The target is a putative acetyltransferase from Gammaproteobacteria, possibly a single domain of the full protein. The binder is a 68-residue minibinder with three helices.

Target sequence: MINLEVGTQIHYPILLKVWESSVRATHDFLQEQDIQALRPLLHTYFPDLNITFARLCCDSSIVGFTGVSENRIEMLFVDAAQRGKGVGKRLLRHAIDVQRADELDVNEQNPQAITFYKKHGFETVGRSEVDGQGRPYPLLHMKLRETSQVITYE

Starting binder: MTREERLDREERRLRREFEERHRLVELMLLFPGWSSSEKGREIFYEQLGKAERAYRRLQAFKAARAAQ

A model of the two together, with the target as the first chain:
Amino acid sequence: MINLEVGTQIHYPILLKVWESSVRATHDFLQEQDIQALRPLLHTYFPDLNITFARLCCDSSIVGFTGVSENRIEMLFVDAAQRGKGVGKRLLRHAIDVQRADELDVNEQNPQAITFYKKHGFETVGRSEVDGQGRPYPLLHMKLRETSQVITYE
Amino acid sequence: MTREERLDREERRLRREFEERHRLVELMLLFPGWSSSEKGREIFYEQLGKAERAYRRLQAFKAARAAQ
Repeated sequence: MINLEVGTQIHYPILLKVWESSVRATHDFLQEQDIQALRPLLHTYFPDLNITFARLCCDSSIVGFTGVSENRIEMLFVDAAQRGKGVGKRLLRHAIDVQRADELDVNEQNPQAITFYKKHGFETVGRSEVDGQGRPYPLLHMKLRETSQVITYE
Repeated sequence: MTREERLDREERRLRREFEERHRLVELMLLFPGWSSSEKGREIFYEQLGKAERAYRRLQAFKAARAAQ
């Protein structure tokens, strides 16, 4: 059983631990200095996001969170020990159904994330190639499919 | 320490700084969401600017070293 709650500044330290757990489990090339460099950037970003976190009823632990800005999902992270237990789905459904989020970006080199969002109704609608610095990591722009009808051209 | 050894040491320091800054930018791109809000873009471009400046310092040092 999972309860969703609004995240505020008092939660940021534990949300950073959840983020750290998640990225270590899914990105085994990360080193300690990488985590140390990214953490303050996330902390600086958190106040600009509408954060929802997931708490397990059994032990009150915080095990996942989303960050939403307007209609976009900016972040979604789940503690590694809770993967495959529906935490990510519950957070995503809340972002879609309650927070009205229907867009996100995902790195095209992250096939697990792409598969997860496609499974839950998102489709690729565009692609950013590189920025003005020529970096090789393009982003896929994803948008929630219209669930009520097939698009009909007239 | 010889002059060449001092120059090698400084070049390695500048290269390490650039590589660290560049790596951070690459890591930020693995976790998108920085580009869709004003605050996210501000954070991202600050780090990108730091990497660009580190690159320019490294290249200027290498050019000065090659001229001698």

The site on the target includes a helical stretch from D34 to D48, strand residues such as E74, D105 and N107, and a loop region running from V130 to Y137. All structures and outcomes here come from computed predictions of the interface, with no affinity measured. Each variant is built on the baseline, the best design so far, and compared with it. Edits always refer to binder residues.

## Variant 1: positions 27 and 33

Logged L27->D and G33->N. Predicted affinity for the target: worsened. In the baseline, L27 on helix 1 rests against target D34 and L38, and the backbone of G33 on helix 2 hydrogen-bonds to target Y45. Neither replacement keeps a steady contact, and the binder adopts a different pose. A carboxylate is plausibly a poor neighbour for a leucine and another acid, though either edit could be responsible.

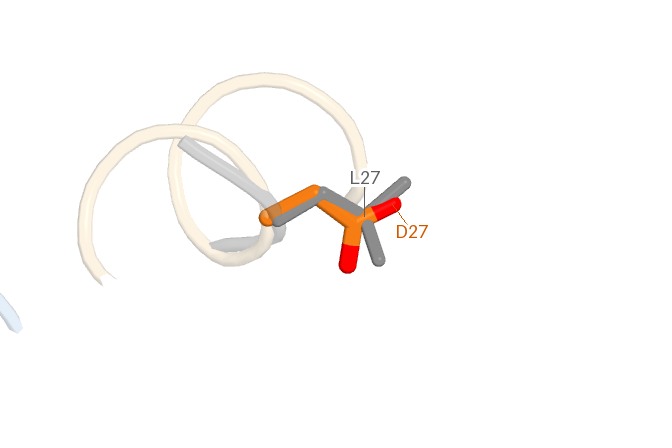
L27->D with the old binder laid onto the new pose, old side chain in gray and new in orange; no target residue, otherwise blue, is near enough to draw. These views use one predicted model apiece and draw its polar contacts as dashes; some don't hold up in repeat predictions, and the text doesn't count them.

## Variant 2: positions 27 and 30

Due to L27->E and L30->M, the predicted interaction is undermined. Binder L30 loses its contact with target F29, position 27 lets go of target D34 and L38, and the pose changes. Both variants with an acid at 27 dislodge the binder, which suggests a need for a nonpolar side chain there, although each carries a second edit.

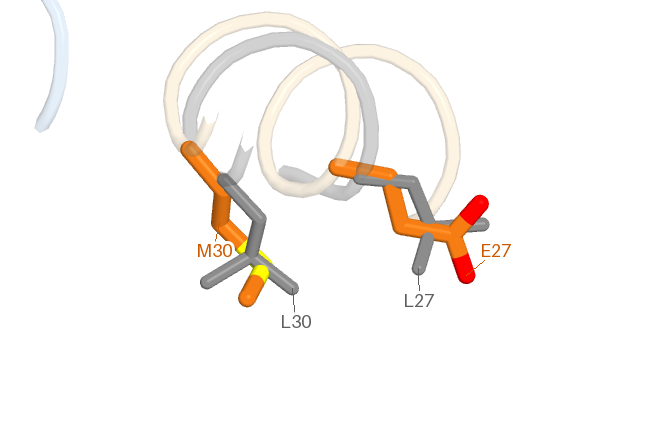
L27->E and L30->M with the old binder laid onto the new pose, and no target residue near enough to draw.

## Variant 3: position 47

Introduce Q47->L and what you get is a decline in predicted binding. On helix 3, leucine touches target L41 just as glutamine does, but the pose shifts. Binder L24 loses target L38 and L41, and binder L27 loses target D34. New hydrogen bonds from binder E20 and H22 apparently do not compensate. A local hydrophobic match can come at the expense of packing elsewhere.

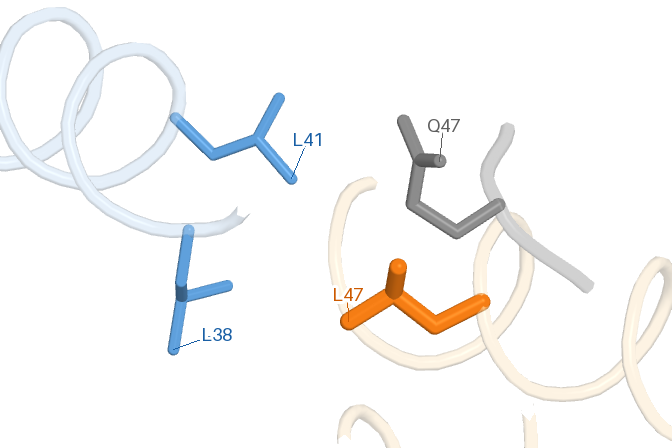
Q47->L beside target L38 and L41.

## Variant 4: position 39

Introducing K39->Y is predicted to lower binding sharply. K39, on helix 3, lies against target Y45 and D48, where its flexible chain can follow the ring and its positive charge complements the acid. Tyrosine is bulkier and uncharged, which may explain the loss, but the variant cannot be placed reliably enough to read its contacts.

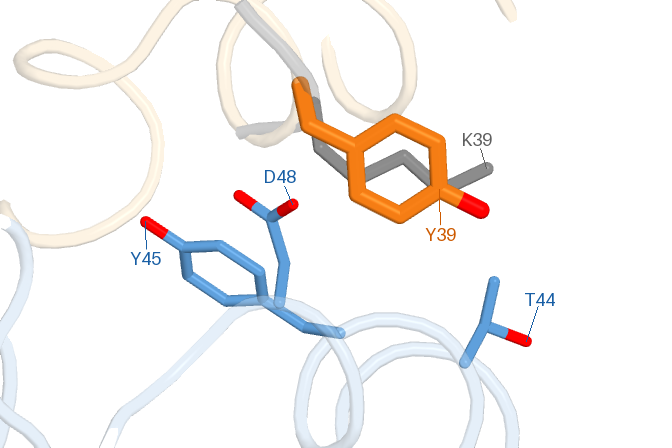
K39->Y with target T44, Y45 and D48.

## Variant 5: positions 32 and 34

With P32->L and W34->I in place, the binder underperforms the baseline in the prediction. These helix 2 positions roughly trade sides: 32 moves from target D105 and V106 to L42 and Y45, while 34 leaves target L41, L42 and Y45 for V130 and L139. The hydrogen bonds from binder G33 and S37 to target Y45 disappear. The rigid proline and the aromatic ring may together keep this segment in register.

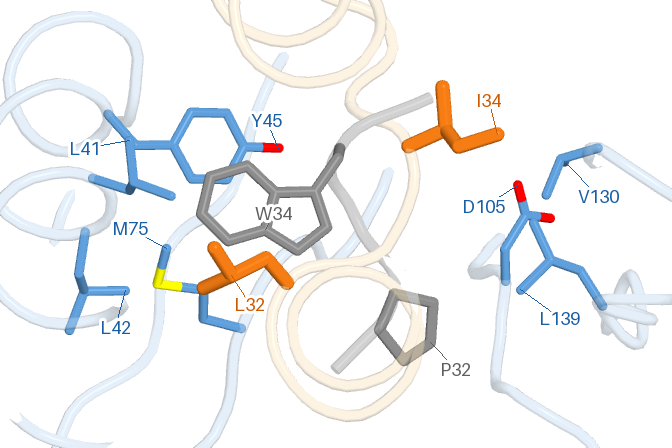
P32->L and W34->I among target L41, L42, Y45, D105, V130 and L139.

## Variant 6: positions 22 and 35

Logged H22->D and S35->R. Predicted affinity for the target: improved. On helix 1, H22 has no steady partner, whereas D22 forms a salt bridge with target R135. On helix 2, R35 gives up serine's hydrogen bond to target D105 but reaches V130 and L139 and hydrogen-bonds to the backbone of Y137. Binder E26 and L30 also engage target Y137. The gain probably comes from a fuller hold on this loop, though the share of each edit is unknown. Both are carried forward.

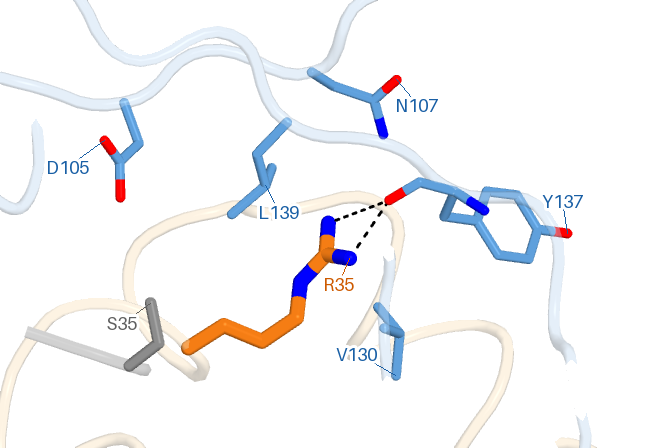
S35->R with target D105, N107, V130, Y137 and L139.

## Variant 7: positions 39 and 44

Due to K39->Q and F44->D, the predicted interaction is severely undermined. Q39 stays near target D48 but has no positive charge and loses Y45. The backbone hydrogen bond from binder L29 to target N107 also goes. Position 44, on helix 3, has no steady target contact before or after, so any harm from the aspartate may be indirect.

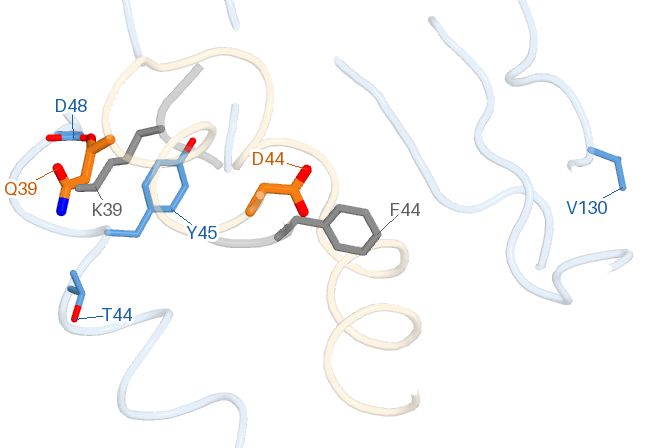
K39->Q and F44->D with target T44, Y45, D48 and V130.

## Variant 8: positions 31 and 39

Introduce F31->E and K39->H and what you get is a steep decline in predicted binding. F31, in the loop after helix 1, nestles against target V23, H27 and F77, and glutamate keeps only F77. H39 retains target Y45 and D48 and adds a hydrogen bond to D48. Placing a charge in the largely nonpolar pocket is a likely cost, but histidine may contribute despite its contacts.

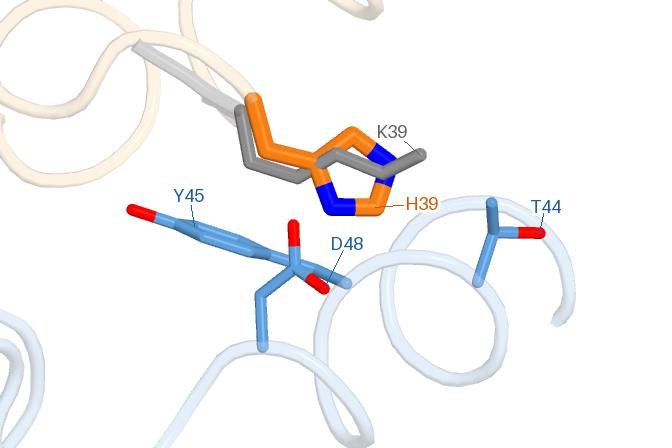
K39->H beside target T44, Y45 and D48.

## Variant 9: position 47

Introducing Q47->D is expected to lower binding greatly. The shorter, charged side chain no longer touches target L41, and binder L24 comes away from target A37, L38 and L41. Leucine at 47 also disturbs L24, so glutamine may help helices 1 and 3 sit together on the target helix.

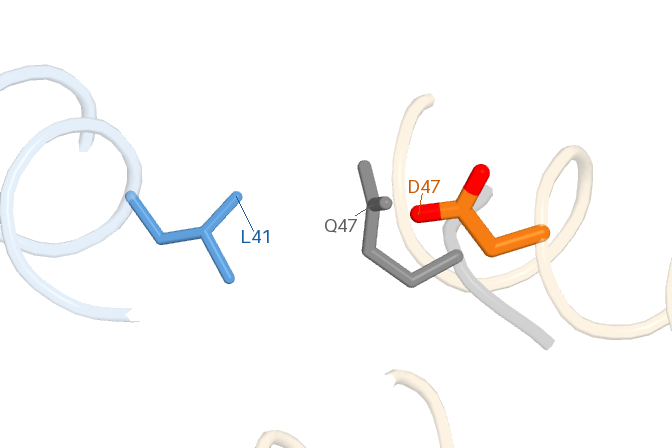
Q47->D beside target L41.

## Variant 10: positions 44 and 58

With F44->Y and L58->Y in place, the binder is predicted to outperform the baseline. Both positions are on helix 3. Y44 only grazes target D131, and position 58 has no steady target contact in either form. Binder D22 gains a backbone hydrogen bond to target R135, but these small changes do not clearly explain the result. Both edits join the baseline.

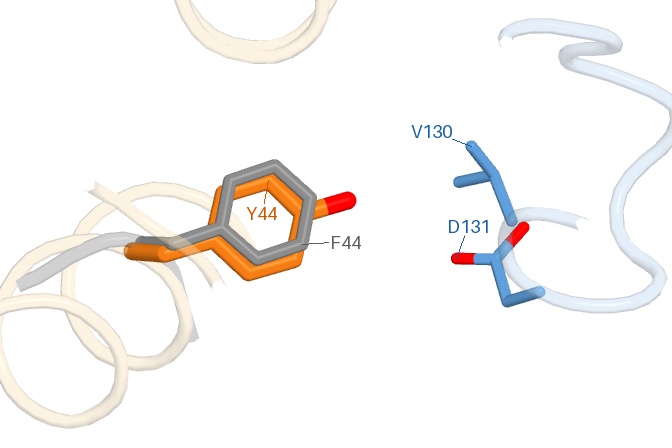
F44->Y near target V130 and D131.

## Variant 11: position 52

Logged E52->F. Predicted affinity for the target: roughly maintained. E52, on helix 3, only brushes target Q133, and phenylalanine finds no steady partner. Some hydrogen bonds rearrange elsewhere, but this position seems too peripheral to matter much. The baseline keeps E52.

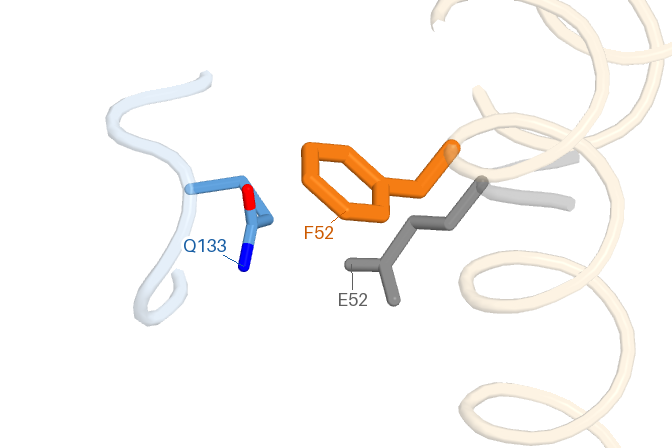
E52->F near target Q133.

## Variant 12: positions 22 and 29

Due to D22->Q and L29->W, the modelled interaction is undermined. Neutral Q22 loses the salt bridge and hydrogen bond to target R135. L29, on helix 1, fits among target V130, R135 and Y137 and makes a backbone hydrogen bond to N107, while tryptophan keeps only Y137. Binder V25 and E26 also lose contacts with the loop. Lost charge, excess bulk or both could be prying helix 1 away.

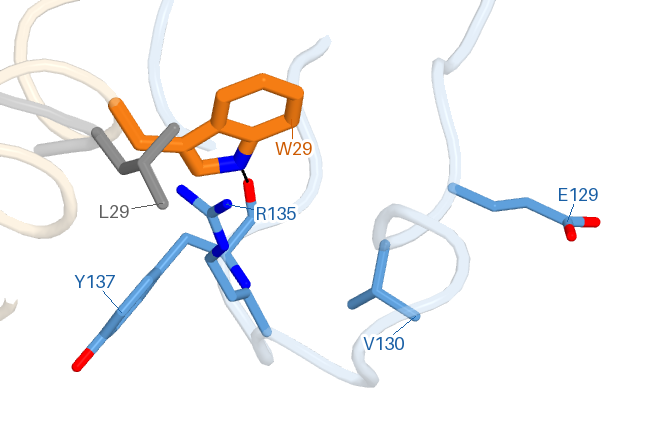
L29->W with target E129, V130, R135 and Y137.

## Variant 13: position 39

Introduce K39->Q, this time alone, and what you get is a decline in predicted binding. Glutamine again keeps target D48 and loses Y45, and farther away binder E26 loses its salt bridge to target R135. This edit is therefore costly by itself, probably because glutamine lacks lysine's reach and charge. The larger drop in variant 7 hints that F44->D adds harm, though the baselines differ.

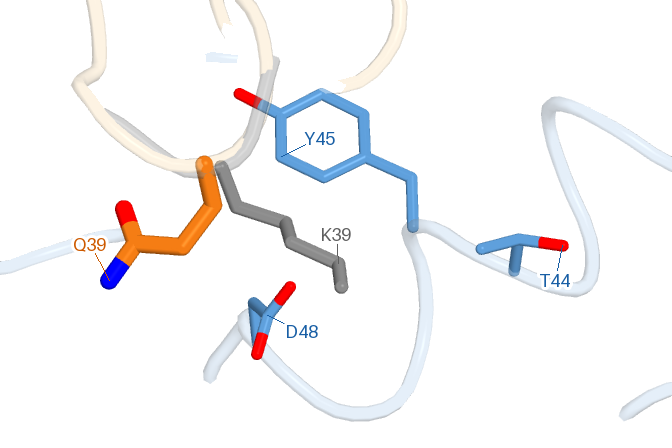
K39->Q beside target T44, Y45 and D48.

## Variant 14: positions 22 and 35

Introducing D22->L and R35->M is predicted to lower binding. L22 touches target Q133 instead of pairing with R135, and M35 keeps neither arginine's hydrogen bond to the target Y137 backbone nor its contact with L139. As in variant 12, removing the acid at 22 coincides with binder V25 and E26 losing contacts with the target loop.

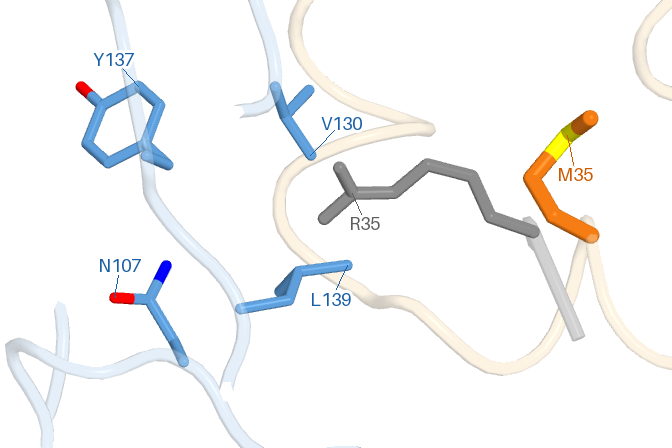
R35->M with target N107, V130, Y137 and L139.

## Variant 15: positions 33 and 35

With G33->P and R35->L in place, the binder about matches the baseline in the prediction. P33 trades the backbone hydrogen bond to target Y45 for contact with D105, and L35 lies against target D131 and Y137. Binder F31 and P32 pick up nonpolar contacts that may offset the lost hydrogen bonds. Glycine and arginine are thus replaceable, at least as a pair, but the baseline keeps them.

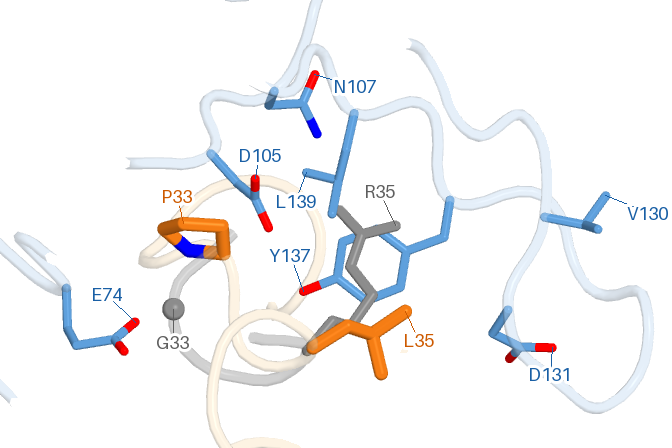
G33->P and R35->L with target E74, D105, V130, D131, Y137 and L139.

## Variant 16: positions 31 and 35

Logged F31->M and R35->K. Predicted affinity for the target: worsened. M31 touches target L30 and L38 rather than V23 and H27, so it may fill the pocket less well than a ring. K35 keeps the charge but only skims target V130 and D131, without the hydrogen bond to Y137. Binder L29 also loses its hydrogen bond to target N107. Neither edit can be singled out.

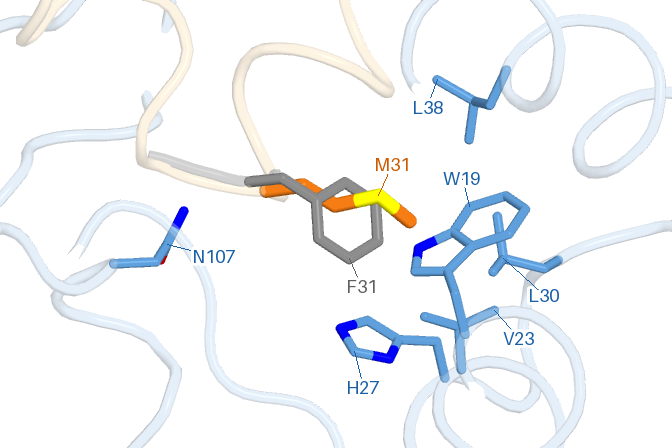
F31->M among target W19, V23, H27, L30, L38 and N107.

## Variant 17: position 34

Due to W34->F, the predicted interaction is reinforced. Phenylalanine covers the same target residues as tryptophan: L41, L42 and Y45. Nearby, binder F31 exchanges target H27 for L38, P32 reaches target N107, and S36 hydrogen-bonds to target R72. The smaller ring probably lets this segment settle more snugly. F34 is carried forward.

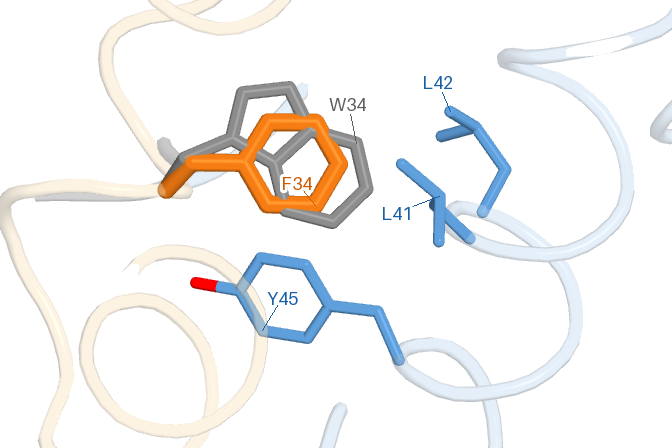
W34->F against target L41, L42 and Y45.

## Variant 18: positions 24 and 34

Introduce L24->Y and F34->W and what you get is a large decline in predicted binding. L24, on helix 1, normally fits against target A37, L38 and L41, but this variant has no trustworthy pose. Restoring W34 merely recreates the previous baseline, which docks, so the loss of the pose points to Y24. Its large, polar-tipped ring probably does not fit this nonpolar patch.

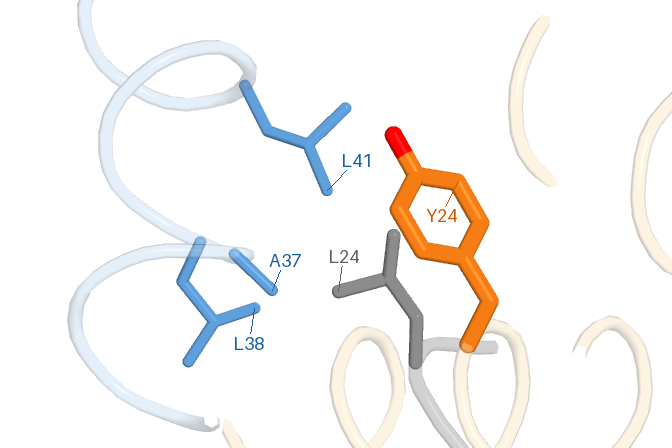
L24->Y with target A37, L38 and L41.

## Variant 19: positions 39 and 44

Introducing K39->L and Y44->Q is expected to lower binding substantially. L39 still touches target Y45 and D48 but offers the acid no countercharge. Q44 grazes target D131 and loses tyrosine's faint contact with R135, while binder L29 loses target N107 and V130. The missing charge and the missing ring are both plausible causes.

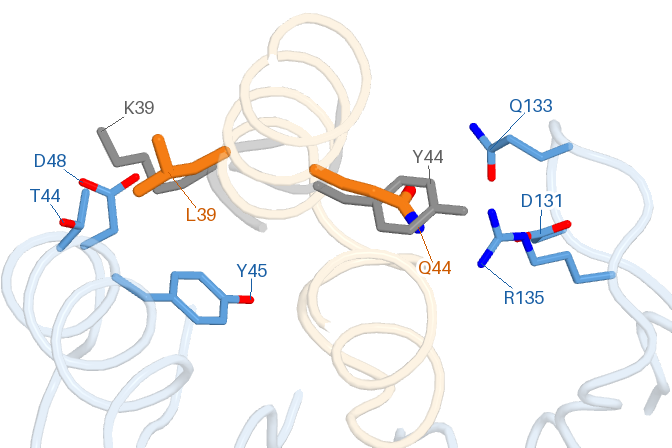
K39->L and Y44->Q with target T44, Y45, D48, D131, Q133 and R135.

## What this target wants

The overall best is variant 17, which carries H22->D, W34->F, S35->R, F44->Y and L58->Y. Its predicted binding is far better than that of the start, and its interface is modelled with confidence.

Final binder: MTREERLDREERRLRREFEERDRLVELMLLFPGFRSSEKGREIYYEQLGKAERAYRRYQAFKAARAAQ

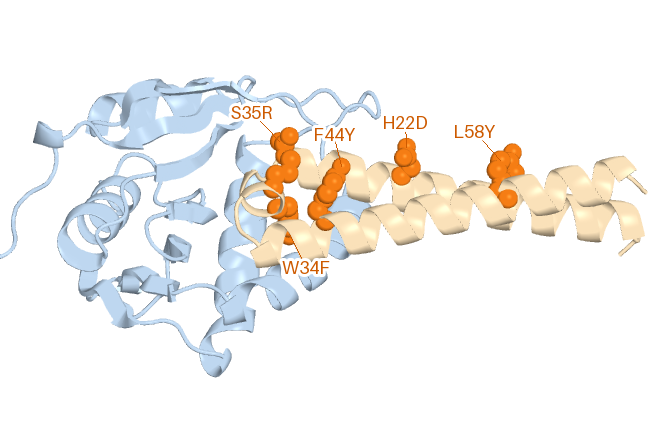
The final complex, with the target in pale blue, the binder in pale orange and the side chains that differ from the start as orange spheres.

The predictions favor a nonpolar core. Binder L24 and L27 cover the target helix around L38, supported by Q47 at target L41. Binder F31 fills the pocket by target W19, V23 and F77, and P32 sits against the target strand at D105 and V106. At 34, phenylalanine is preferred to tryptophan against target L41, L42 and Y45.

Around that core, they favor complementary charges: binder D22 and E26 for target R135, and binder K39 beside target Y45 and D48. Every variant that replaces K39 does worse, even when its contacts survive. Binder L29 and R35 hold the target loop around Y137, although leucine serves at 35 when paired with P33. Binder Y44 and Y58 are favored as a pair for unclear reasons, and position 52 appears tolerant.

The predictions argue against tyrosine at 24 and against leucine or aspartate at 47. On the weaker evidence of paired edits, they also disfavor acids at 27 or 31, tryptophan at 29, removing the acid at 22, and giving up the aromatic ring at 31, 34 or 44.